Student: The target is an AMP-activated protein kinase glycogen-binding domain-containing protein from Poales, with this sequence: FSETISTAGLVHNAICMLTYRHELGMNYNFICPDLIVGSCLQLAYMFWILGYNLNEGHQLLQSKRPSFPKLEAIKLATADILTGLSKNCITLKWKNSSCSSVEISGLDIGWGQKIPLAYDEEKKAWFLERELPEGRYEYKYVVDGNWVCNEHEMKTKPNADGHVNNYIQVARDGTSDEEKAMRERLTGPDPDLTKEERLMIKEYLEQYTEQ

The starting antibody Fv, numbered sequentially along its heavy (H:) and light (L:) chains, is: VH: EVQLVESGGGLIQPGGSLRLSCAASGLTVSDVNMSWVRQAPGKGLEWVSVIILFGLELYADSVKGRFTISRDNSKNTLYLQMNSLRAEDTAVYYCARSFLSKYSWGQGTLVTVSS VL: DIQMTQSPSSLSASVGDRVTITCQASQDVSYYLNWYQQKPGKAPKLLIYDASRLQTGVPSRFSGSGSGTDFTFTISSLQPEDIATYYCQQNLKGPWTFGQGTRLEIK

In silico complex, binder last:
């Protein structure tokens, strides 16, 4: 969070936290600055805070200089702010009983921390149950201090450094017809915000200044 | 308390250049929209330029290509570089900021363009 | 750009009169409309923001109403210190644009 009331910081944090959760996971906060293009921040500010429609703001930016903001990412973030993120419980498992410790790094806690798994004597496996907001999460097991993927769970393709992680997609659960219709409009070809919706986004952003 | 203090005004000949400064305190210039608004003697307020949050610059048609808005975040200062000045640019130039629905103005600096 | 048209351009009224100034936007500006008072030789002063909200420290005789394209500014009982020029401004999206102003004088 930003300690100062800084619209720039609030928009930056919201873009980072929300627009990349489906690709990189919400727990990659410290990676986000490399993926944020200044035009994306500019356009989100114009759309959320100023009175521009998304396509109108995009056209204005293009008229000044070529820009390639991630429009779909902004649409998804907008929908998440206005409809909220649901949480869903996931279960991760390690089926090896010959190790003395199993932990996970990644998920919603980042790569500098670890969560221990609990051993289930009946199933002879290590388990973690965790409630996560909807989104995509990358993680990796730490088994007796060794970082490994679980071959029975989904894996990423190697990144630029050759690293492979596990990942899980936490699905949205329990969407009302009203929420579904709103998300479809906001992620459609010509999203437009009502006066009330902009007020809700402004209130969402402002609530972080009280922390 | 927000304070905006303009400086750099003066008398200049047509075709000349002048740079106005707006020193800000009580806010960070990169966190808000910063604008220049001018008022010719006996006339109304005329919007001149804005630098919107994250850096988009907009200009009135009457000054496009001649004026450049900029800011120096390390000095917390907004600038208006005015080139190819004309007699009709004679005005008091105000610095203004907005944050959400709150607006503050400086006291203005006079620019006089005459031969 | 969004153009703002004020009416009337000038008016004279007596102390105690109700004064009304109108402002019309060339396109829907929602409630993003401010009213300013400017006394001779001074910077503009914000009186009303978001079409109808009174700025802190502004006397309650000042009010604003309207939304969309048509806005009204009212002084319920004119006082001698209210001699000024009044401006509307849209702040929905840039560039910021002002009405041409209304000069108010006391008879």
């Amino acid at each position: 969070f930003s300690e100062t009331i800084s619209t720039a910081g609030l928009v930056h944090n919201a873009i980072c936290m929300l627009t990349y959760r489906h690709e990189l996971g919400m727990n990659y906060n410290f990676i986000c600055p490399d993926l944020i293009v200044g035009s994306c921040l500019q356009l989100a500010y114009m759309f959320w805070i100023l009175g521009y429609n998304l396509n109108e703001g995009h056209q204005l930016l293009q008229s000044k200089r070529p820009s390639f903001p991630k429009l779909e990412a902004i649409k998804l973030a907008t929908a998440d702010i206005l409809t909220g993120l649901s949480k869903n419980c996931i279960t991760l498992k390690w089926k090896n009983s010959s190790c003395s410790s199993v932990e996970i790094s990644g998920l919603d806690i980042g790569w500098g921390q670890k969560i221990p798994l609990a051993y289930d004597e009946e199933k002879k496996a290590w388990f973690l149950e965790r409630e996560l907001p909807e989104g995509r999460y990358e993680y990796k097991y730490v088994v007796d201090g060794n970082w490994v993927c679980n071959e029975h769970e989904m894996k990423t393709k190697p990144n630029a450094d050759g690293h492979v992680n596990n990942y899980i997609q936490v699905a949205r659960d329990g969407t009302s017809d009203e929420e579904k219709a709103m998300r479809e409009r906001l992620t459609g070809p010509d999203p437009d915000l009502t006066k009330e919706e902009r007020l809700m986004i402004k209130e969402y952003l402002e609530q972080y200044t009280e922390q | 308390e927000v304070q905006l203090v303009e400086s750099g005004g003066g008398l200049i000949q047509p075709g000349g250049s002048l740079r106005l400064s707006c020193a800000a305190s009580g806010l960070t210039v990169s966190d808000v929209n910063m604008s220049w608004v001018r008022q010719a003697p006996g006339k109304g307020l005329e919007w001149v330029s804005v630098i919107i949050l994250f850096g988009l610059e907009l200009y009135a048609d009457s000054v496009k290509g001649r004026f450049t808005i900029s800011r120096d975040n390390s000095k917390n200062t907004l600038y208006l570089q005015m080139n190819s000045l004309r007699a009709e640019d004679t005005a008091v130039y105000y610095c203004a900021r907005s944050f959400l629905s709150k607006y503050s103005w400086g006291q203005g600096t006079l620019v006089t363009v005459s031969s | 750009d969004i153009q703002m048209t004020q009416s009337p351009s000038s008016l004279s009224a007596s102390v105690g009169d109700r004064v009304t100034i109108t402002c019309q936007a060339s396109q829907d500006v929602s409630y993003y409309l401010n009213w300013y008072q400017q006394k001779p030789g001074k910077a503009p002063k914000l009186l009303i923001y978001d079409a109808s909200r009174l700025q802190t420290g502004v006397p309650s005789r000042f009010s604003g109403s309207g939304s969309g394209t048509d806005f009204t500014f009212t002084i319920s009982s004119l006082q001698p210190e209210d001699i000024a020029t009044y401006y509307c401004q849209q702040n929905l999206k840039g560039p910021w644009t002002f009405g041409q102003g209304t000069r108010l004088e006391i008879k």

Tutor: The structures and effects we discuss are computed predictions, and real binding may differ.

Student: Tell me whether the swap H:N33->Q leaves the antibody binding better or worse than our template, the best design so far.

Tutor: Neither; predicted binding is about equal, so the template stays. In CDR-H1, H:N33 hydrogen-bonds to the target's Y45 (target residues carry no prefix) and rests against it. The longer glutamine loses the packing but keeps the bond, suggesting that either amide can serve here.

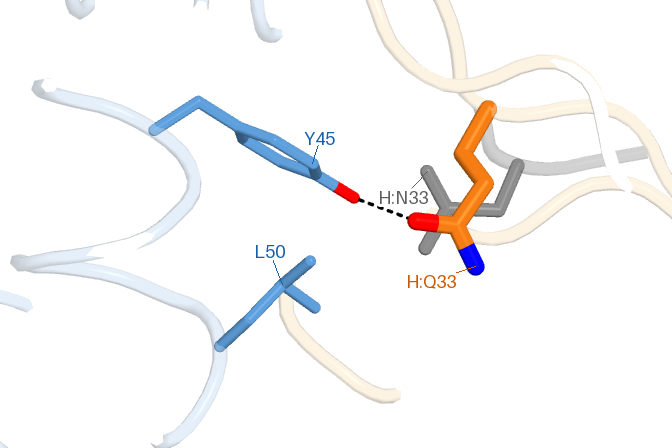
H:N33->Q near Y45 and L50, with the old side chain gray, the new one orange and target residues blue. These views use one predicted model apiece and draw its polar contacts as dashes; a bond that most other predictions lack is treated as absent in the text.

Student: Is the variant with H:V32->E and H:K102->R a poorer binder than the template?

Tutor: No, it is predicted to bind better and becomes the template. Neither old residue has a lasting target contact. Now the pose shifts: H:E32 in CDR-H1 lies against S6 and hydrogen-bonds to T7, while H:R102 in CDR-H3 just grazes E206. A carboxylate suits the hydroxyls of S6 and T7, but this round can't divide the credit between the swaps.

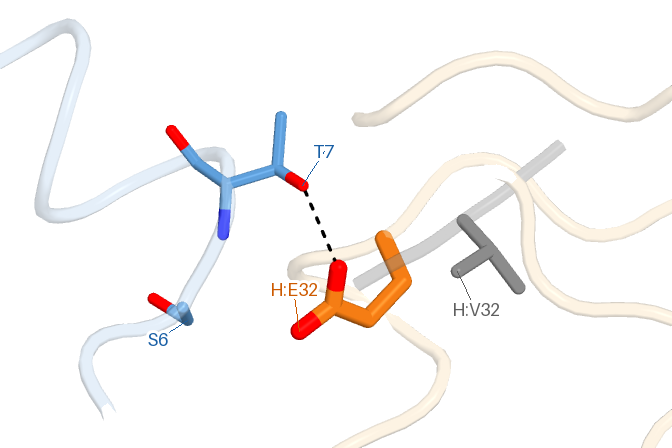
H:V32->E beside the target's S6 and T7.

Student: How should H:R97->K rank against the template?

Tutor: Above it in predicted binding, so it is carried forward. At the base of CDR-H3, arginine only brushes I5, and lysine only brushes T4, which hardly explains the gain. H:D31 acquires a backbone-to-backbone hydrogen bond with T7, so the smaller side chain may help indirectly by letting CDR-H1 settle.

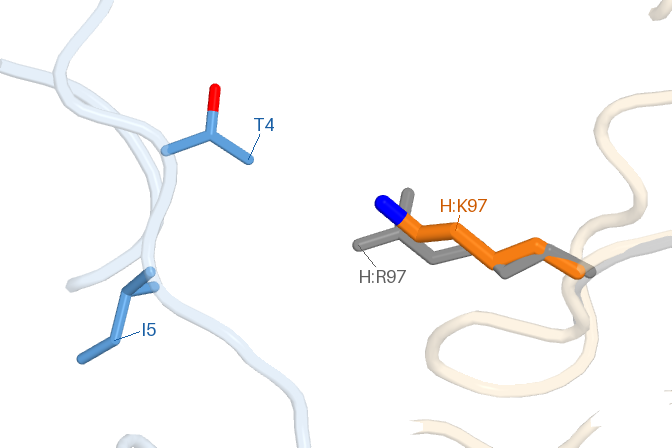
H:R97->K near the target's T4 and I5.

Student: Would you keep H:L53->F or drop it?

Tutor: Drop it; predicted binding suffers. H:L53 in CDR-H2 nestles against T7, A8 and Y45. Phenylalanine keeps those partners and reaches L41, but its neighbor H:F54 trades G38 and L41 for Q42 and Y45, and H:N33 stops packing against Y45. The ring probably displaces side chains that already fit well.

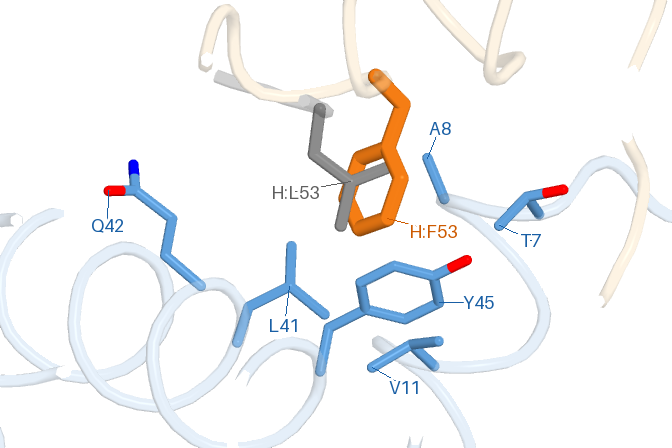
H:L53->F among the target's T7, A8, V11, L41, Q42 and Y45.

Student: True or false: H:E32->V together with H:L53->F would favor binding.

Tutor: False; predicted binding is far worse, and we keep the template. No reliable pose emerges, so there are no new contacts to read. Since H:L53->F alone does less harm, the extra loss points to H:E32, whose hydrogen bonds to the side chain and backbone of T7 are ones valine's side chain cannot make.

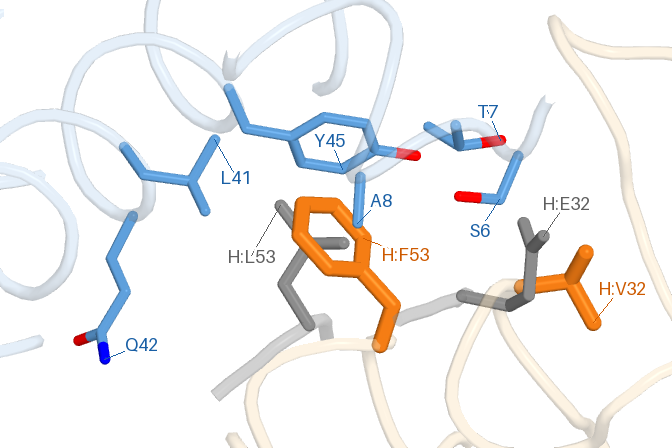
H:E32->V and H:L53->F with the target's S6, T7, A8, L41, Q42 and Y45.

Student: Should I prioritize L:Y32->F when choosing which binders to make?

Tutor: Yes; predicted binding rises, and this is the new template. The CDR-L1 tyrosine hydrogen-bonds to the backbone of K195 and L199 and leans on K195 and R198. Phenylalanine gives up those bonds but adds packing against L199, while L:L92 gains a backbone hydrogen bond to R198. Leucine and the long carbon stems of lysine and arginine seem to suit a plain ring.

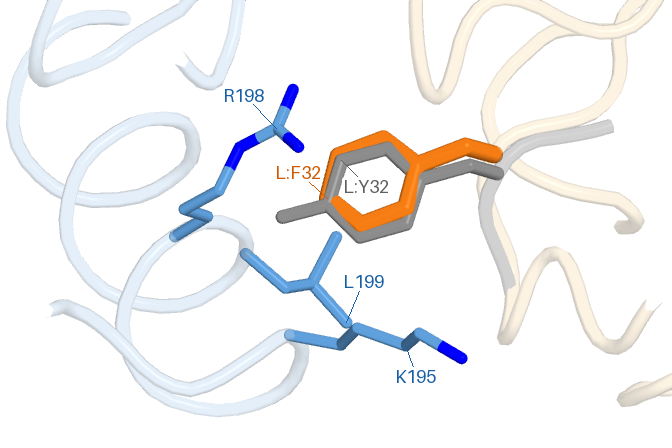
L:Y32->F against the target's K195, R198 and L199.

Student: Tell me whether H:L53->V with L:L92->F leaves the antibody binding better or worse than the template.

Tutor: Worse, by prediction, so neither is kept. The shorter valine holds on to A8 but loses T7 and Y45. In CDR-L3, phenylalanine reproduces leucine's packing on K195 and backbone bond to R198, though L:F32 loses touch with K195. An underfilled site at H:53 is plausible, but either swap could be responsible.

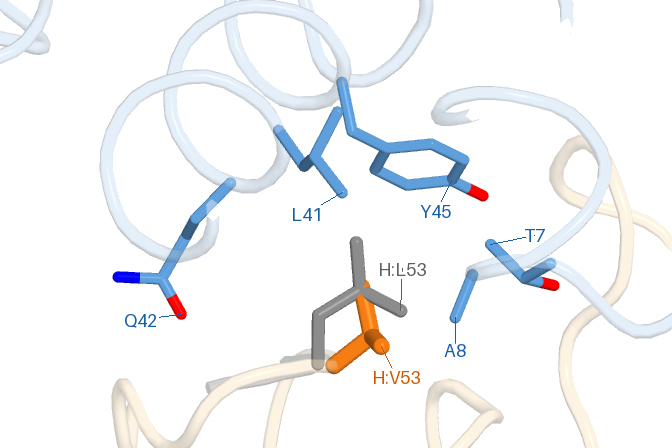
H:L53->V among the target's T7, A8, L41, Q42 and Y45.

Student: Is the variant with H:L56->W and H:L100->W a poorer binder?

Tutor: Yes, it is predicted to be much poorer, with no dependable pose, and is discarded. In the template, H:L56 in CDR-H2 sits among M46, L60, L61 and K64, and H:L100 in CDR-H3 fits against L10, I49 and E206. Both also make backbone hydrogen bonds. Tryptophan may be too bulky for one or both of these largely hydrophobic sites.

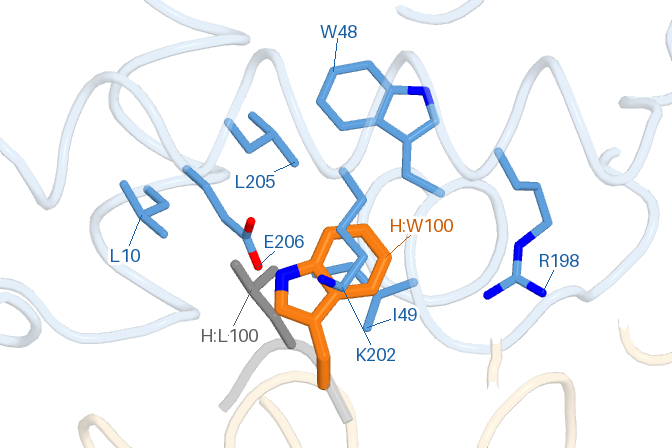
H:L100->W amid the target's L10, W48, I49, R198, K202, L205 and E206.

Student: Where does H:I52->T rank?

Tutor: Below the template in predicted binding, so isoleucine stays. This CDR-H2 residue presses against L50, whereas threonine loses L50 and merely skims Q42 and Y45. H:D31 also loses its backbone bonds to T7 and A8. A small polar side chain is probably a poor partner for the target's leucine.

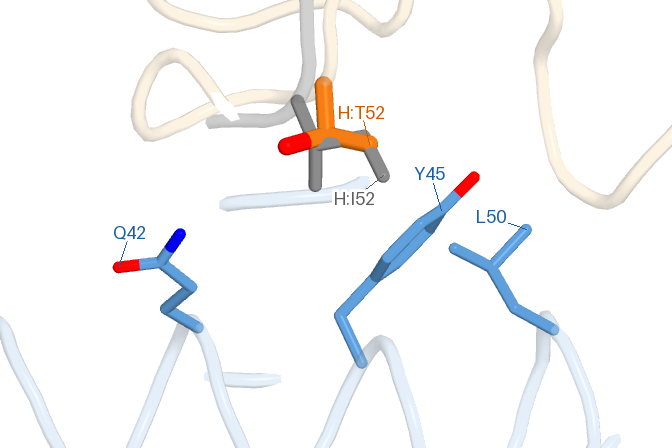
H:I52->T near the target's Q42, Y45 and L50.

Student: Would you keep or drop H:F99->P with H:L100->R?

Tutor: Drop the pair; predicted binding falls sharply, and the pose becomes uncertain. In the template, H:F99 covers T7, L10 and T209, next to H:L100 on L10 and I49. Proline removes the aromatic ring and constrains the CDR-H3 backbone, while arginine brings charge to a partly greasy site. Either could account for the loss.

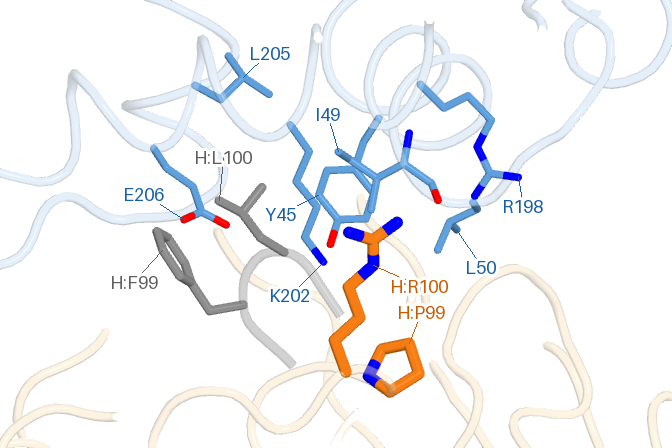
H:F99->P and H:L100->R, laid onto the earlier design's pose, with the target's Y45, I49, L50, R198, K202, L205 and E206.

Student: True or false: L:L92->G would favor binding.

Tutor: False; it is expected to weaken binding, so leucine remains. Glycine loses both the packing against K195 and the backbone bond to R198, keeping only faint contact with L50 and G51. Without a side chain, this part of CDR-L3 may be too loose to stay in place.

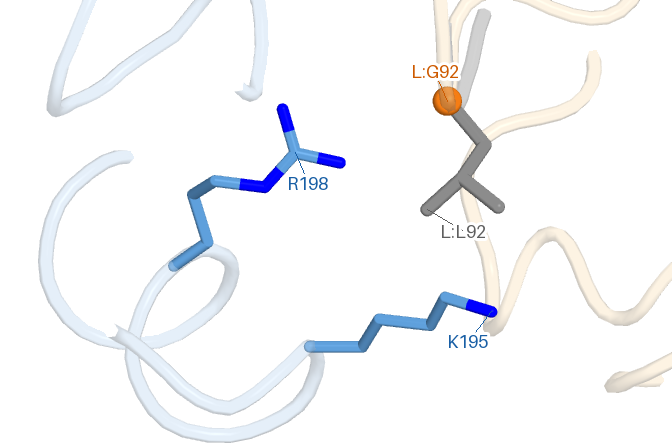
L:L92->G near the target's K195 and R198.

Student: Should I prioritize H:R102->S?

Tutor: No; predicted binding falls, and we leave it out. In the current template, H:R102 forms a salt bridge with E206. Serine, short and uncharged, makes no lasting target contact, and H:F54 loses its hold on Q42 too. This supports a long, positive side chain here, though it doesn't show that arginine beats the original lysine.

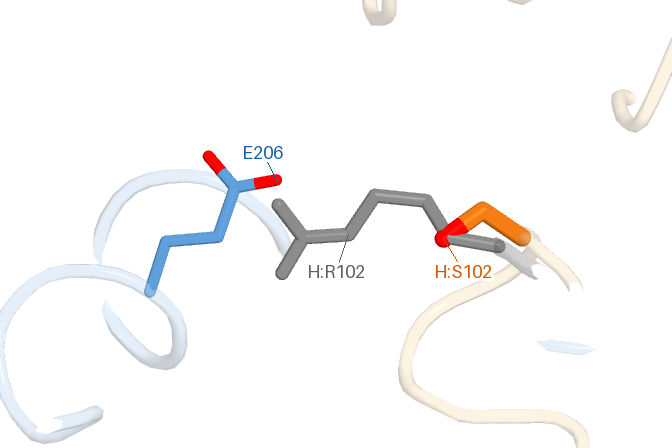
H:R102->S near the target's E206.

Student: With H:F54->M, does the antibody bind the target more or less tightly than the template does?

Tutor: Neither; predicted binding is about the same, and the template stands. Phenylalanine lies against G38, L41 and Q42. Methionine exchanges L41 for R65 and preserves the backbone hydrogen bonds to Q42 and R65. A flexible hydrophobic side chain can apparently stand in for the ring.

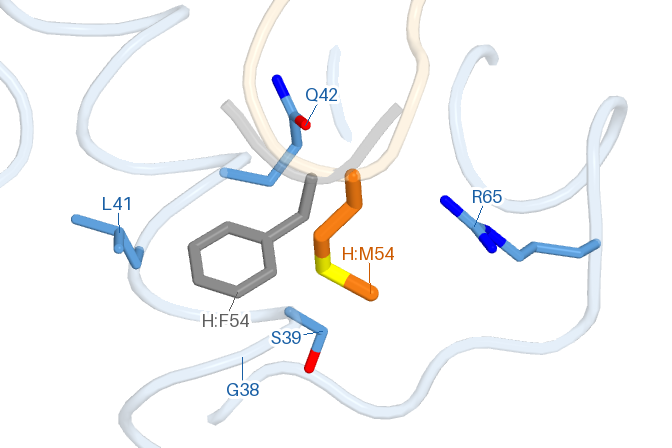
H:F54->M among the target's G38, S39, L41, Q42 and R65.

Student: Is the variant with H:L53->H and L:D50->E a poorer binder?

Tutor: Yes, far poorer in the prediction, with no trustworthy pose, so it is set aside. Histidine puts a polar ring where leucine meets T7, A8 and Y45. In CDR-L2, L:D50 forms a salt bridge with K202 but also lies near the negative E206, so a longer acid might upset the bridge or increase repulsion. The two effects can't be separated.

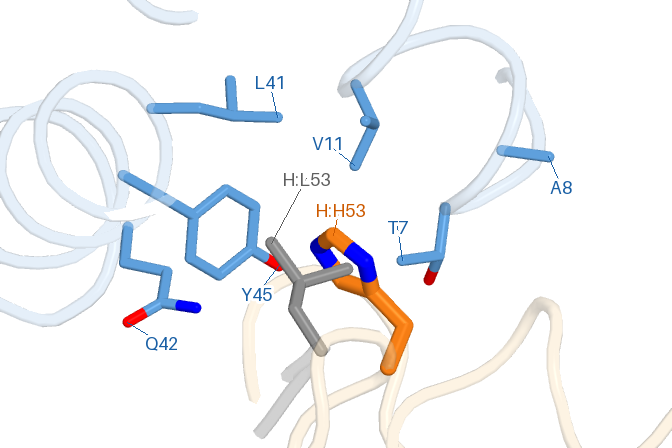
H:L53->H among the target's T7, A8, V11, L41, Q42 and Y45.

Student: How does H:I52->M rank?

Tutor: Level with the template in predicted binding, so isoleucine is retained. Methionine packs against L50 just as isoleucine does, with some reshuffling of nearby contacts. Taken with the threonine result, this suggests the position needs hydrophobic reach to L50 more than a particular shape.

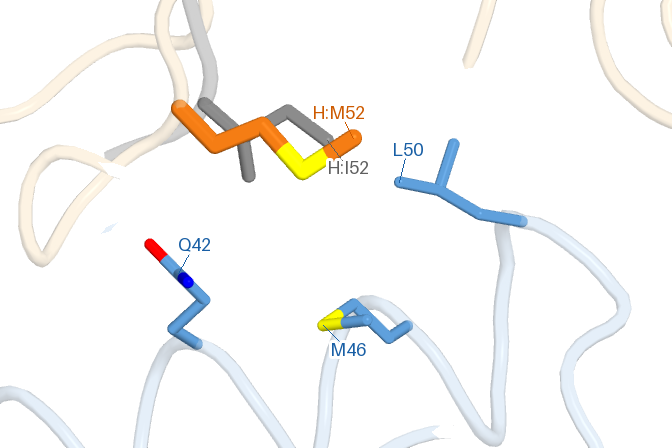
H:I52->M near the target's Q42, M46 and L50.

Student: Would you keep L:Y31->L or drop it?

Tutor: Either way; predicted binding hardly shifts, and the template is unchanged. Tyrosine and leucine both rest against L199 from CDR-L1, so nonpolar contact seems sufficient, without the ring or hydroxyl.

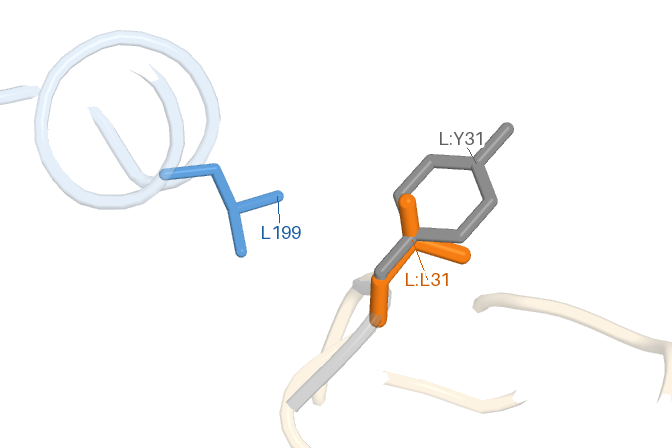
L:Y31->L beside the target's L199.

Student: Which design comes out best overall?

Tutor: The one carrying H:V32->E, H:R97->K, H:K102->R and L:Y32->F. It is predicted to bind far better than the start, with moderate confidence in the modelled interface. Its sequence is: VH: EVQLVESGGGLIQPGGSLRLSCAASGLTVSDENMSWVRQAPGKGLEWVSVIILFGLELYADSVKGRFTISRDNSKNTLYLQMNSLRAEDTAVYYCAKSFLSRYSWGQGTLVTVSS VL: DIQMTQSPSSLSASVGDRVTITCQASQDVSYFLNWYQQKPGKAPKLLIYDASRLQTGVPSRFSGSGSGTDFTFTISSLQPEDIATYYCQQNLKGPWTFGQGTRLEIK

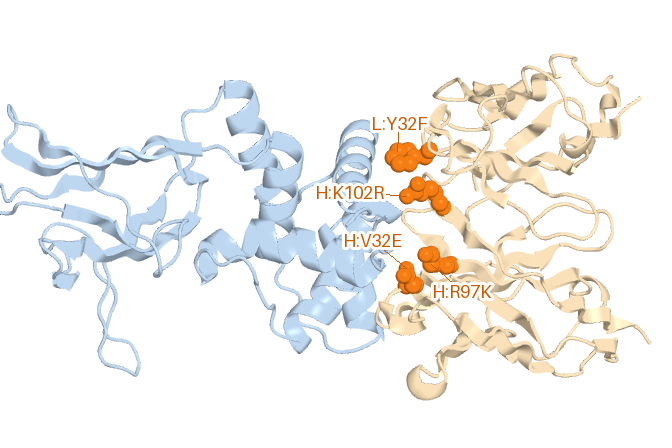
The whole final complex, with the target pale blue, the binder pale orange and side chains that differ from the start as orange spheres.

Student: What does this target want from a binder?

Tutor: The predictions favor hydrophobic side chains of the right size against its helices. In the heavy chain, that means isoleucine or methionine at H:52 for L50, leucine at H:53 for T7, A8 and Y45, and phenylalanine or methionine at H:54 near Q42. H:L56, H:F99 and H:L100 also carry the modelled interface, though they are only changed in pairs. In the light chain, the target's stretch from K195 to L199 favors phenylalanine at L:32 and leucine at L:92, and accepts tyrosine or leucine at L:31.

Around that packing, the predictions favor glutamate at H:32 to hydrogen-bond with T7, an amide at H:33 for Y45, and arginine at H:102 opposite E206. Lysine is preferred to arginine at H:97, probably for indirect reasons.

They argue against phenylalanine at H:53, threonine at H:52, glycine at L:92, serine at H:102 and a return to valine at H:32. With less certainty about the individual swaps, they also discourage valine or histidine at H:53, lengthening L:D50, and putting tryptophan, proline or charge into the sites held by H:L56, H:F99 and H:L100.